Side-chain replacements in a nanobody against a Snodgrassella tail fiber assembly protein

The starting design was a nanobody modeled against a tail fiber assembly protein from Snodgrassella, possibly just one domain of it. All structures and binding effects described here were computed, not measured.

Target sequence: QQLDNERQAKINTLLSVATDKIAAYQDMIDFADTEVESTEAEKGLLAWRKYRAALLKYQKGLISELPCTPEE

Starting nanobody: QVQLQESGGGLVQAGGSLRLSCAASGRTISDYDIGWFRQAPGKEREFVTAIRRKNGITNYADSVKGRFTISRDNAKNTAYLQMNSLKPEDTAVYYCAGGSSSLVYYESYYDYWGQGTQVTVSS

The two are predicted to dock like this:
């Protein structure tokens, strides 16, 4: 019971970080000045969206291992 | 919602040019990132180019950079692909796609697709 509550709190924190990262990369795409800038920001957006999706699957018990946080 | 229809394909000699059109109906084309993809016989569909909806930044596959130009005319609700210096390797069915994910390189993130137009480049 206590361990499950702590697990859920950790997952929620990771989801919040991922949501903030996704918003930041979306802004970087929207305000990019060059093709290179937009391409690099899209790599970040994809990585963090995939990570957030994996976190949701982990939270639901659909995968058994905590996904690795993307490297920046 | 948006329907996309490609036109302008055909047979052209190597070194020639074609302009493809992607006409949108049902919704305004400027609401979408517009991408062009192509599929040669026996190959997976591949990214060619995209124009981003919010800032108009264009992205190109390395194989077409300097030869192809994407543009859009919001008044005509149409996107264009100008293809210059065509090579036999450019032979493919070309597809126009629209999406709003901001992920323009990956076909799975586009929600709306045209039927395709054949481009054949003879040597």
């Amino acid at each position: 019971q206590q361990l499950d509550n702590e697990r859920q709190a950790k997952i929620n924190t990771l989801l919040s970080v991922a949501t903030d990262k996704i918003a930041a990369y979306q802004d970087m795409i929207d305000f990019a000045d060059t093709e290179v800038e937009s391409t690099e920001a899209e790599k970040g957006l994809l990585a963090w969206r995939k990570y957030r999706a994996a976190l949701l699957k982990y939270q639901k018990g659909l995968i058994s291992e905590l996904p690795c946080t993307p490297e920046e | 919602q948006v329907q996309l229809q490609e036109s302008g394909g055909g047979l052209v000699q190597a070194g020639g040019s074609l302009r493809l059109s992607c006409a949108a109906s049902g919704r305004t084309i400027s609401d979408y990132d517009i991408g062009w993809f192509r599929q040669a016989p026996g190959k997976e569909r591949e990214f060619v180019t995209a124009i981003r909806r919010k800032n108009g930044i264009t992205n190109y596959a390395d194989s077409v950079k300097g030869r192809f130009t994407i543009s859009r005319d919001n008044a005509k609700n149409t996107a264009y692909l100008q293809m210059n210096s065509l090579k036999p390797e450019d032979t493919a069915v070309y597809y126009c796609a629209g999406g709003s994910s901001s992920l323009v390189y990956y076909e799975s993130y586009y929600d709306y697709w045209g039927q395709g137009t054949q481009v054949t480049v003879s040597s």

Residues are numbered sequentially along each chain, not by an antibody convention. The nanobody sat on a largely helical, acidic surface and gripped it mainly with two loops, CDR2 and CDR3. In CDR2, R52, K54, N55, I57 and N59 spanned target residues from I29 to E42, while framework residues Y60 and K65 reached target E35. In CDR3, the stretch from S101 to Y106, together with Y109, met target Q26, I29, T39, E42, L45, L46 and R49.

Step 1. The binder received Y105W in CDR3, and the predicted outcome was a steep decline in binding. The tyrosine had lain against target T39 and E42, hydrogen-bonding to T39 and, through its backbone, to E42. The variant could not be placed reliably. Tryptophan is larger and lacks the hydroxyl, so it may have fitted this spot poorly.

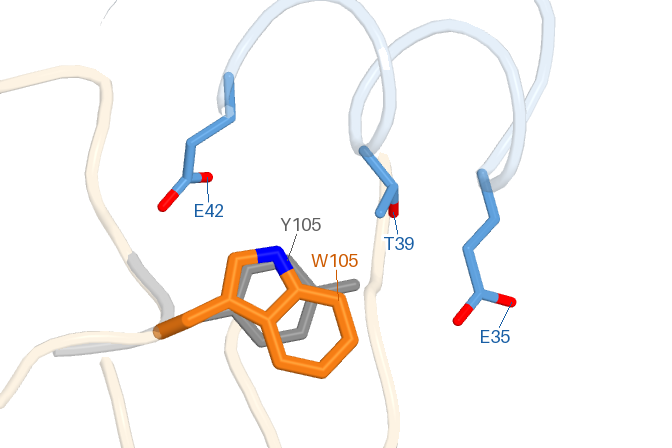
Y105W laid onto the earlier pose near target E35, T39 and E42, with the old side chain gray, the new one orange and target residues blue. Each close-up shows one of several predicted models, with close polar atoms joined by dashes; some don't hold up in repeat predictions, and the text doesn't count them.

Step 2. Predicted affinity after R53W in CDR2 and V104P in CDR3 turned out far lower. Binder R53 had made no steady contact, whereas the backbone of V104 had hydrogen-bonded to target E42. No dependable pose emerged. Proline, which lacks an amide hydrogen, was the likelier cause, but this step could not separate the replacements.

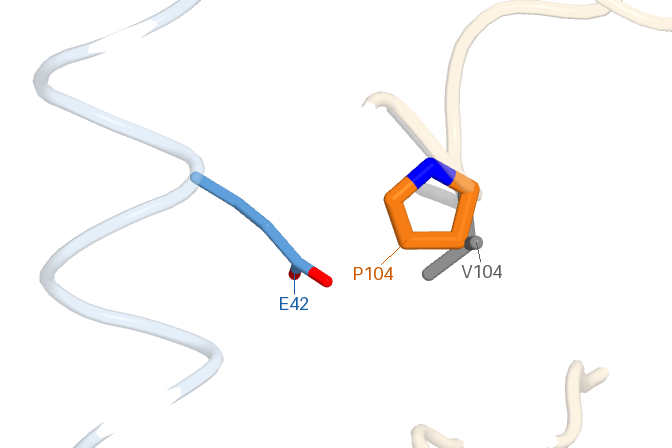
V104P beside target E42.

Step 3. R52N in CDR2 was expected to weaken binding severely. The arginine had rested on target I29 and S38 and formed a salt bridge with E42. Asparagine, short and neutral, could probably supply neither the reach nor the charge, and the modeled complex became uncertain.

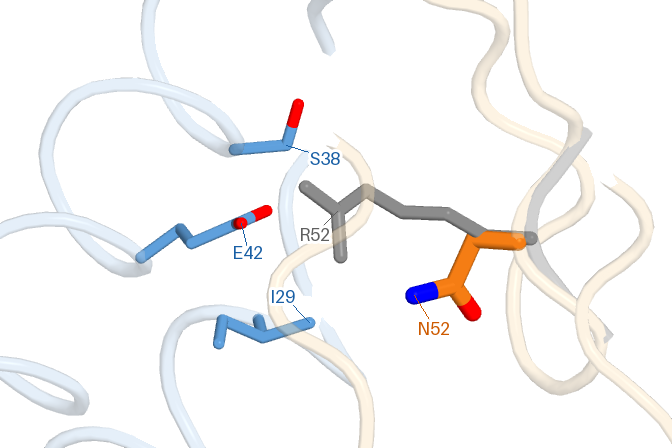
R52N laid onto the earlier pose near target I29, S38 and E42.

Step 4. The N59F variant, altered in CDR2, was dropped, with much worse predicted binding. The asparagine had touched target E35 and hydrogen-bonded to S38 and T39. No convincing arrangement was found with phenylalanine, whose rigid ring may have been too bulky so close to the target helix.

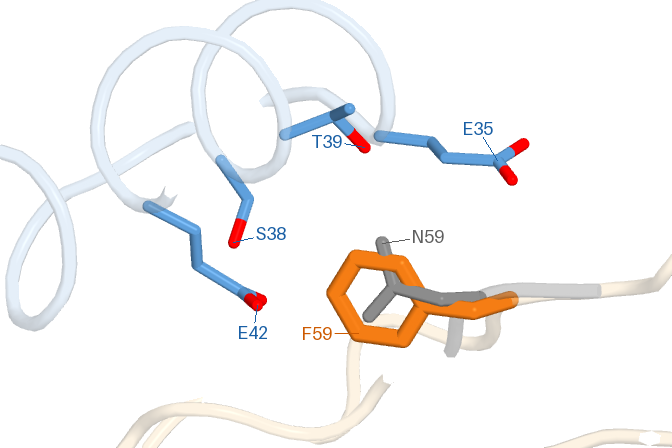
N59F among target E35, S38, T39 and E42.

Step 5. Computed binding strength for R52K seemed far below that of the best design so far, and the variant had no settled position. Lysine kept the positive charge, so charge alone was apparently insufficient. Arginine's longer reach and flat guanidinium group may have let it pair with target E42 while lying against I29 and S38.

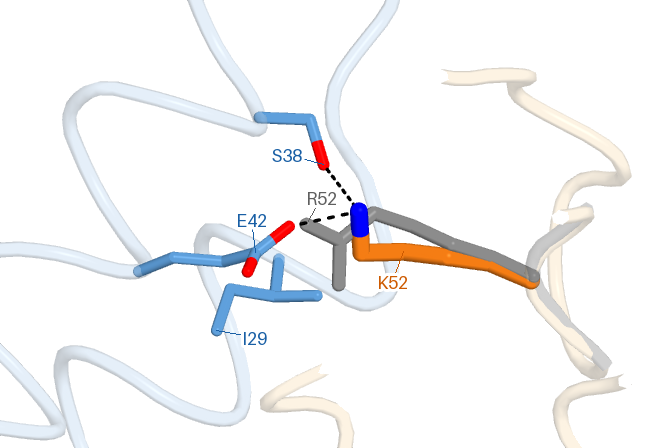
R52K near target I29, S38 and E42.

Step 6. Modeled next was I57E in CDR2, which appeared to impair binding greatly. The isoleucine had nestled against D33 and T34 in a target loop. The variant gave no trustworthy pose, plausibly because glutamate replaced a nonpolar contact with a negative charge beside target D33 and E35.

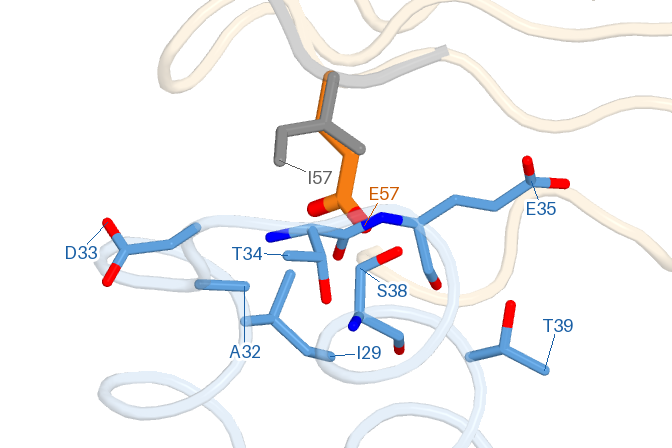
I57E laid onto the earlier pose near target A32, D33, T34, E35 and S38.

Step 7. V104R was introduced into CDR3, and the computed result was a large loss of binding, with no clear placement on the target. A positive charge might seem suited to target E42, but the valine had engaged that residue through its backbone. The contacts did not explain the loss, though a long side chain may have disturbed the loop.

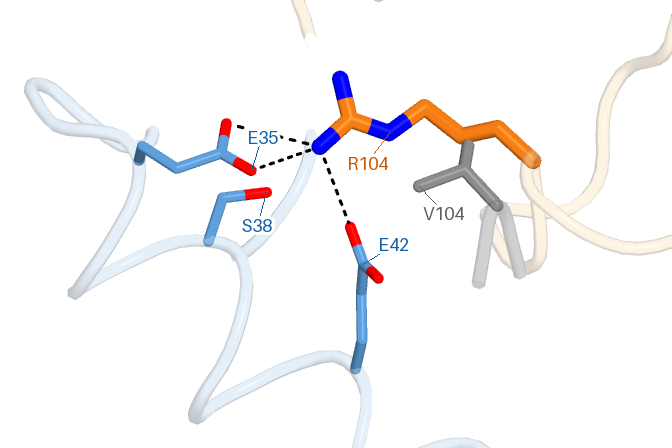
V104R near target E35, S38 and E42.

Step 8. With R52S in CDR2 and S102V in CDR3, modeled affinity came out much lower and the pose was unresolved. Serine could not reproduce the arginine's salt bridge with target E42. Valine lacked the hydroxyl of binder S102, which had hydrogen-bonded to target Q26 and touched I29. Either change could have been responsible.

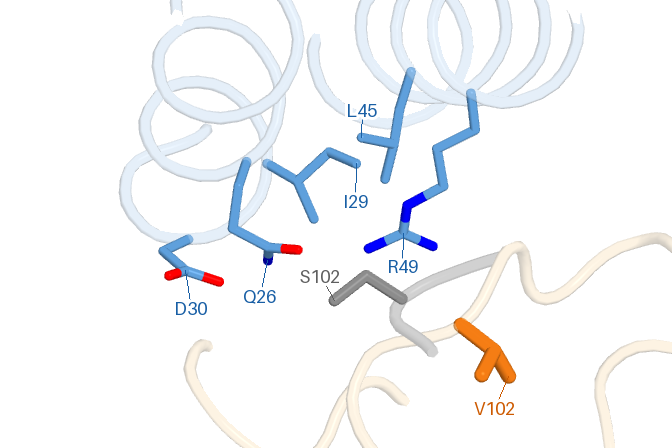
S102V laid onto the earlier pose near target Q26, I29, D30, L45 and R49.

Step 9. V104P alone was expected to weaken binding sharply, again without a reliable pose. It was therefore sufficient for a loss like that in step 2, although the effect of R53W remained unknown. Proline cannot donate a backbone hydrogen bond to target E42, and its ring may also have bent CDR3 out of shape.

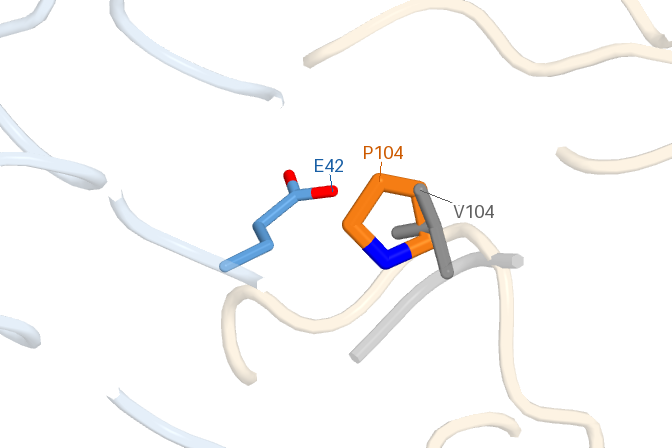
V104P next to target E42.

Step 10. The Y105K variant was set aside, being predicted to bind far worse, and its orientation was left in doubt. Lysine offered a charge complementary to target E42 but no flat ring to lie against T39 and E42. Together with step 1, this suggested that the site suited tyrosine's particular shape and hydroxyl.

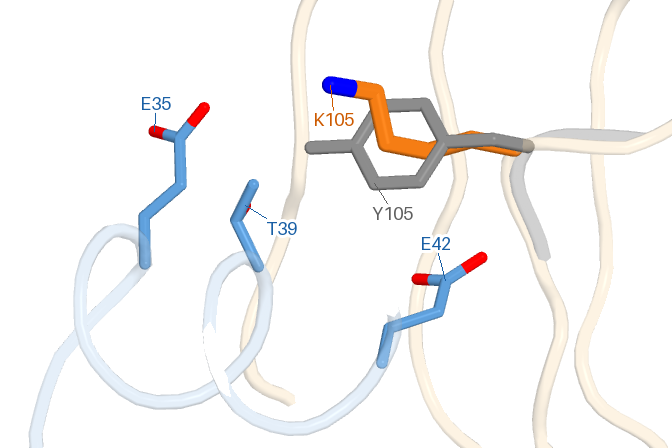
Y105K near target E35, T39 and E42.

Step 11. Predicted binding with S101H and Y106G, both in CDR3, seemed much weaker than for the best design so far. The backbone of binder S101 had hydrogen-bonded to target R49, and Y106 had covered target L46. Histidine added bulk while glycine removed a hydrophobic contact. With no credible pose, their contributions could not be separated.

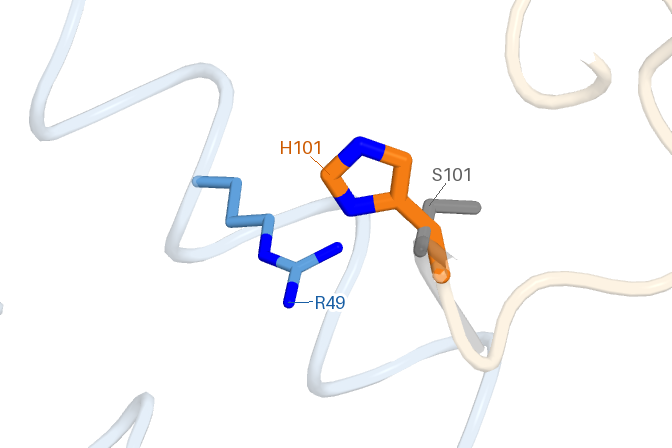
S101H laid onto the earlier pose beside target R49.

Step 12. S101V was modeled by itself and appeared to damage binding badly, leaving the complex poorly defined. Valine could in principle keep the backbone bond to target R49, so the contacts offered no direct explanation. A small side chain may have been needed for the loop to hold that geometry.

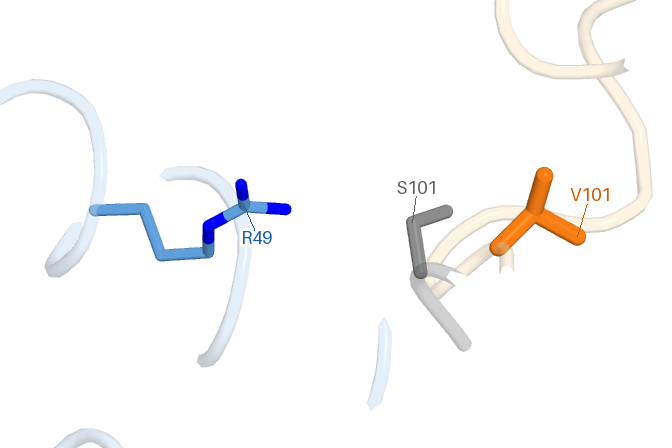
S101V beside target R49.

Step 13. The binder was given S102T, and the outcome was a large predicted decline, with no firm pose. Threonine retained a hydroxyl that might have bonded to target Q26. Its added methyl group may nevertheless have crowded the space by target I29 or altered the backbone's preferred shape.

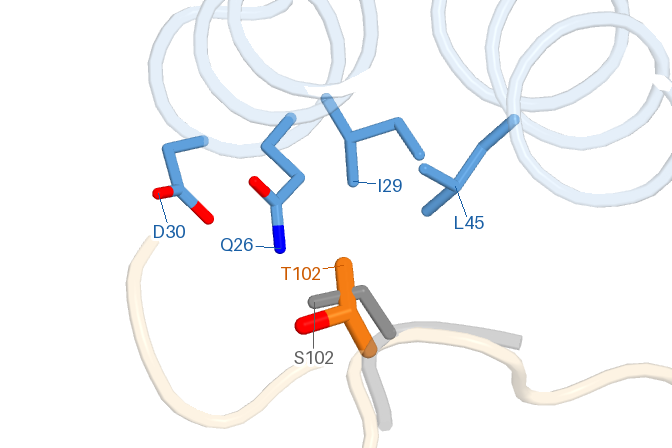
S102T near target Q26, I29, D30 and L45.

Step 14. Predicted affinity following N55R in CDR2 and L103I in CDR3 turned out higher. Binder N55 had hydrogen-bonded to the backbone of target I29 and D30. The arginine instead lay against D30 and F31, bonded to the backbone of A32 and formed a salt bridge with D33. Binder I103 kept leucine's contacts with target E42, L45 and L46, while I57 lost touch with target T34. Neither replacement was tested alone, so neither could be credited. Both were carried forward in the new best design so far.

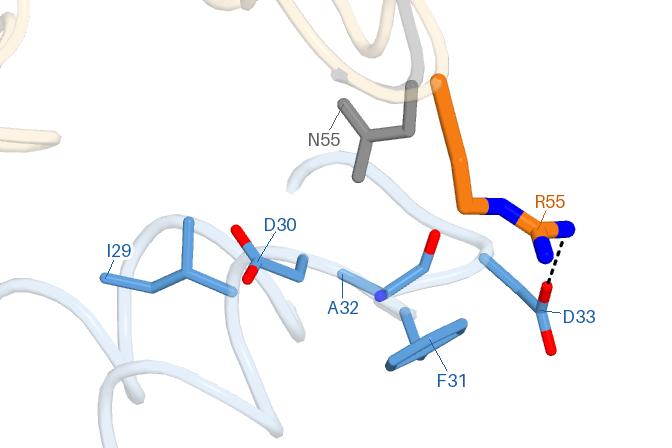
N55R near target I29, D30, F31, A32 and D33.

Step 15. R52Y together with V104H was expected to weaken binding drastically, and no dependable complex emerged. Tyrosine gave up the salt bridge to target E42, while histidine put a ring where the binder's backbone approached that same residue. Both positions had already proved sensitive, so either replacement might have sufficed.

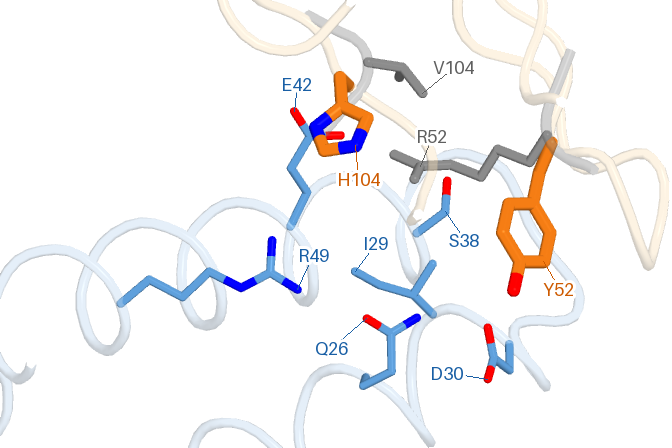
R52Y and V104H laid onto the earlier pose near target Q26, I29, S38, E42 and R49.

Step 16. The N59L variant was kept, with better predicted binding than the best design so far. Leucine surrendered the hydrogen bonds to target S38 and T39 and settled against E35. Binder R52 traded packing against S38 for a hydrogen bond to it, K54 regained a salt bridge with target D30, and S102 lost contact with target I29. The asparagine's bonds were thus apparently dispensable, which pointed to size or shape as phenylalanine's problem in step 4.

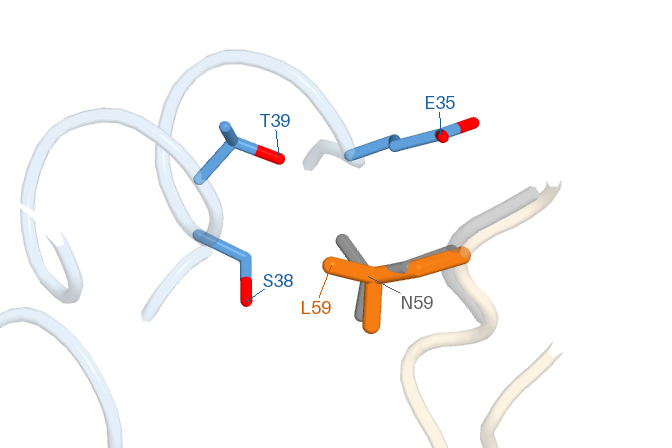
N59L near target E35, S38 and T39.

Step 17. Computed binding strength for R55S seemed higher than for the best design so far, and the replacement was retained. The arginine had touched target F31, bonded to the backbone of F31 and A32 and paired with D33. Serine only grazed I29, D30 and A32. However, binder I57 recovered its contact with target T34 and R52 gained a bond to the backbone of target S38, although Y60 lost its backbone bond to target E35. The smaller side chain may have let CDR2 seat better, outweighing the lost salt bridge.

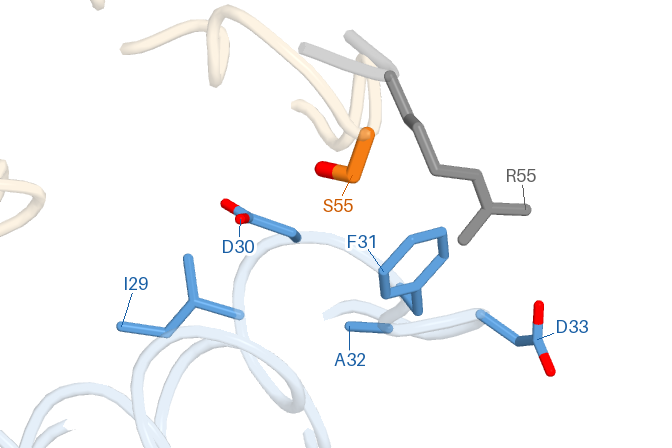
R55S near target I29, D30, F31, A32 and D33.

Step 18. S102T was modeled in this updated background, where it appeared to impair binding heavily. The threonine pressed against target I29 and L45, but the serine's hydrogen bond to Q26 was gone. The methyl group may have turned the hydroxyl away from its partner, a possible explanation for step 13 as well.

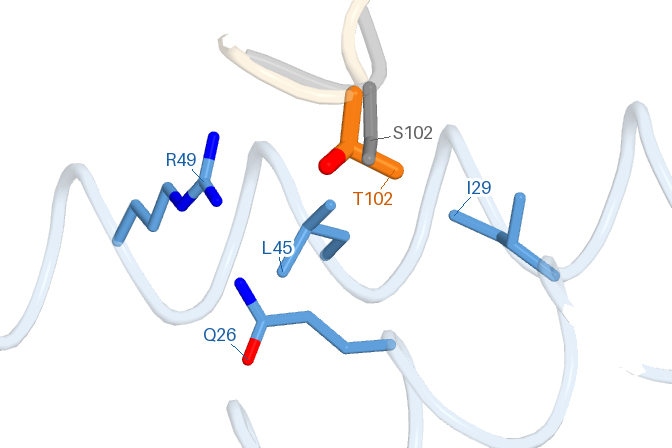
S102T near target Q26, I29, L45 and R49.

The best design overall came from step 17 and differed from the start by N55S, N59L and L103I. It had a confidently modeled interface and was predicted to bind far better than the starting nanobody.

Final nanobody: QVQLQESGGGLVQAGGSLRLSCAASGRTISDYDIGWFRQAPGKEREFVTAIRRKSGITLYADSVKGRFTISRDNAKNTAYLQMNSLKPEDTAVYYCAGGSSSIVYYESYYDYWGQGTQVTVSS

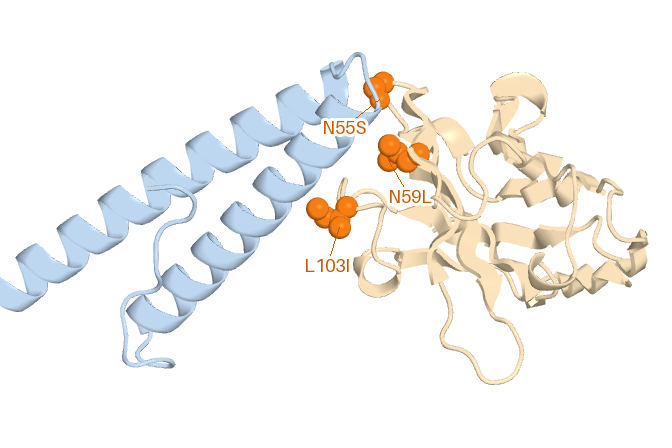
The final complex, with the target pale blue, the binder pale orange and side chains that differ from the start as orange spheres.

The predictions favored a binder organized around target E42. Arginine at binder position 52 supplied a salt bridge to it and hydrogen bonds to target S38, while the backbones of V104 and Y105 also bonded to E42. Tyrosine was preferred at 105, against target T39, and small serines at 101 and 102, facing target R49 and Q26. Binder I103, Y106 and Y109 covered the hydrophobic patch around target L46, and K54 and K65 paired with target D30 and E35, although none of these was varied alone. In CDR2, the models favored isoleucine at 57 against the target loop, a medium aliphatic side chain at 59, and serine over arginine at 55.

They disfavored every substitute tried for R52, V104 and Y105, along with branched side chains at 101 and 102, glutamate at 57 and phenylalanine at 59. Although the site was acidic, added positive charge was no dependable route to better predicted binding, and close fit appeared to matter more.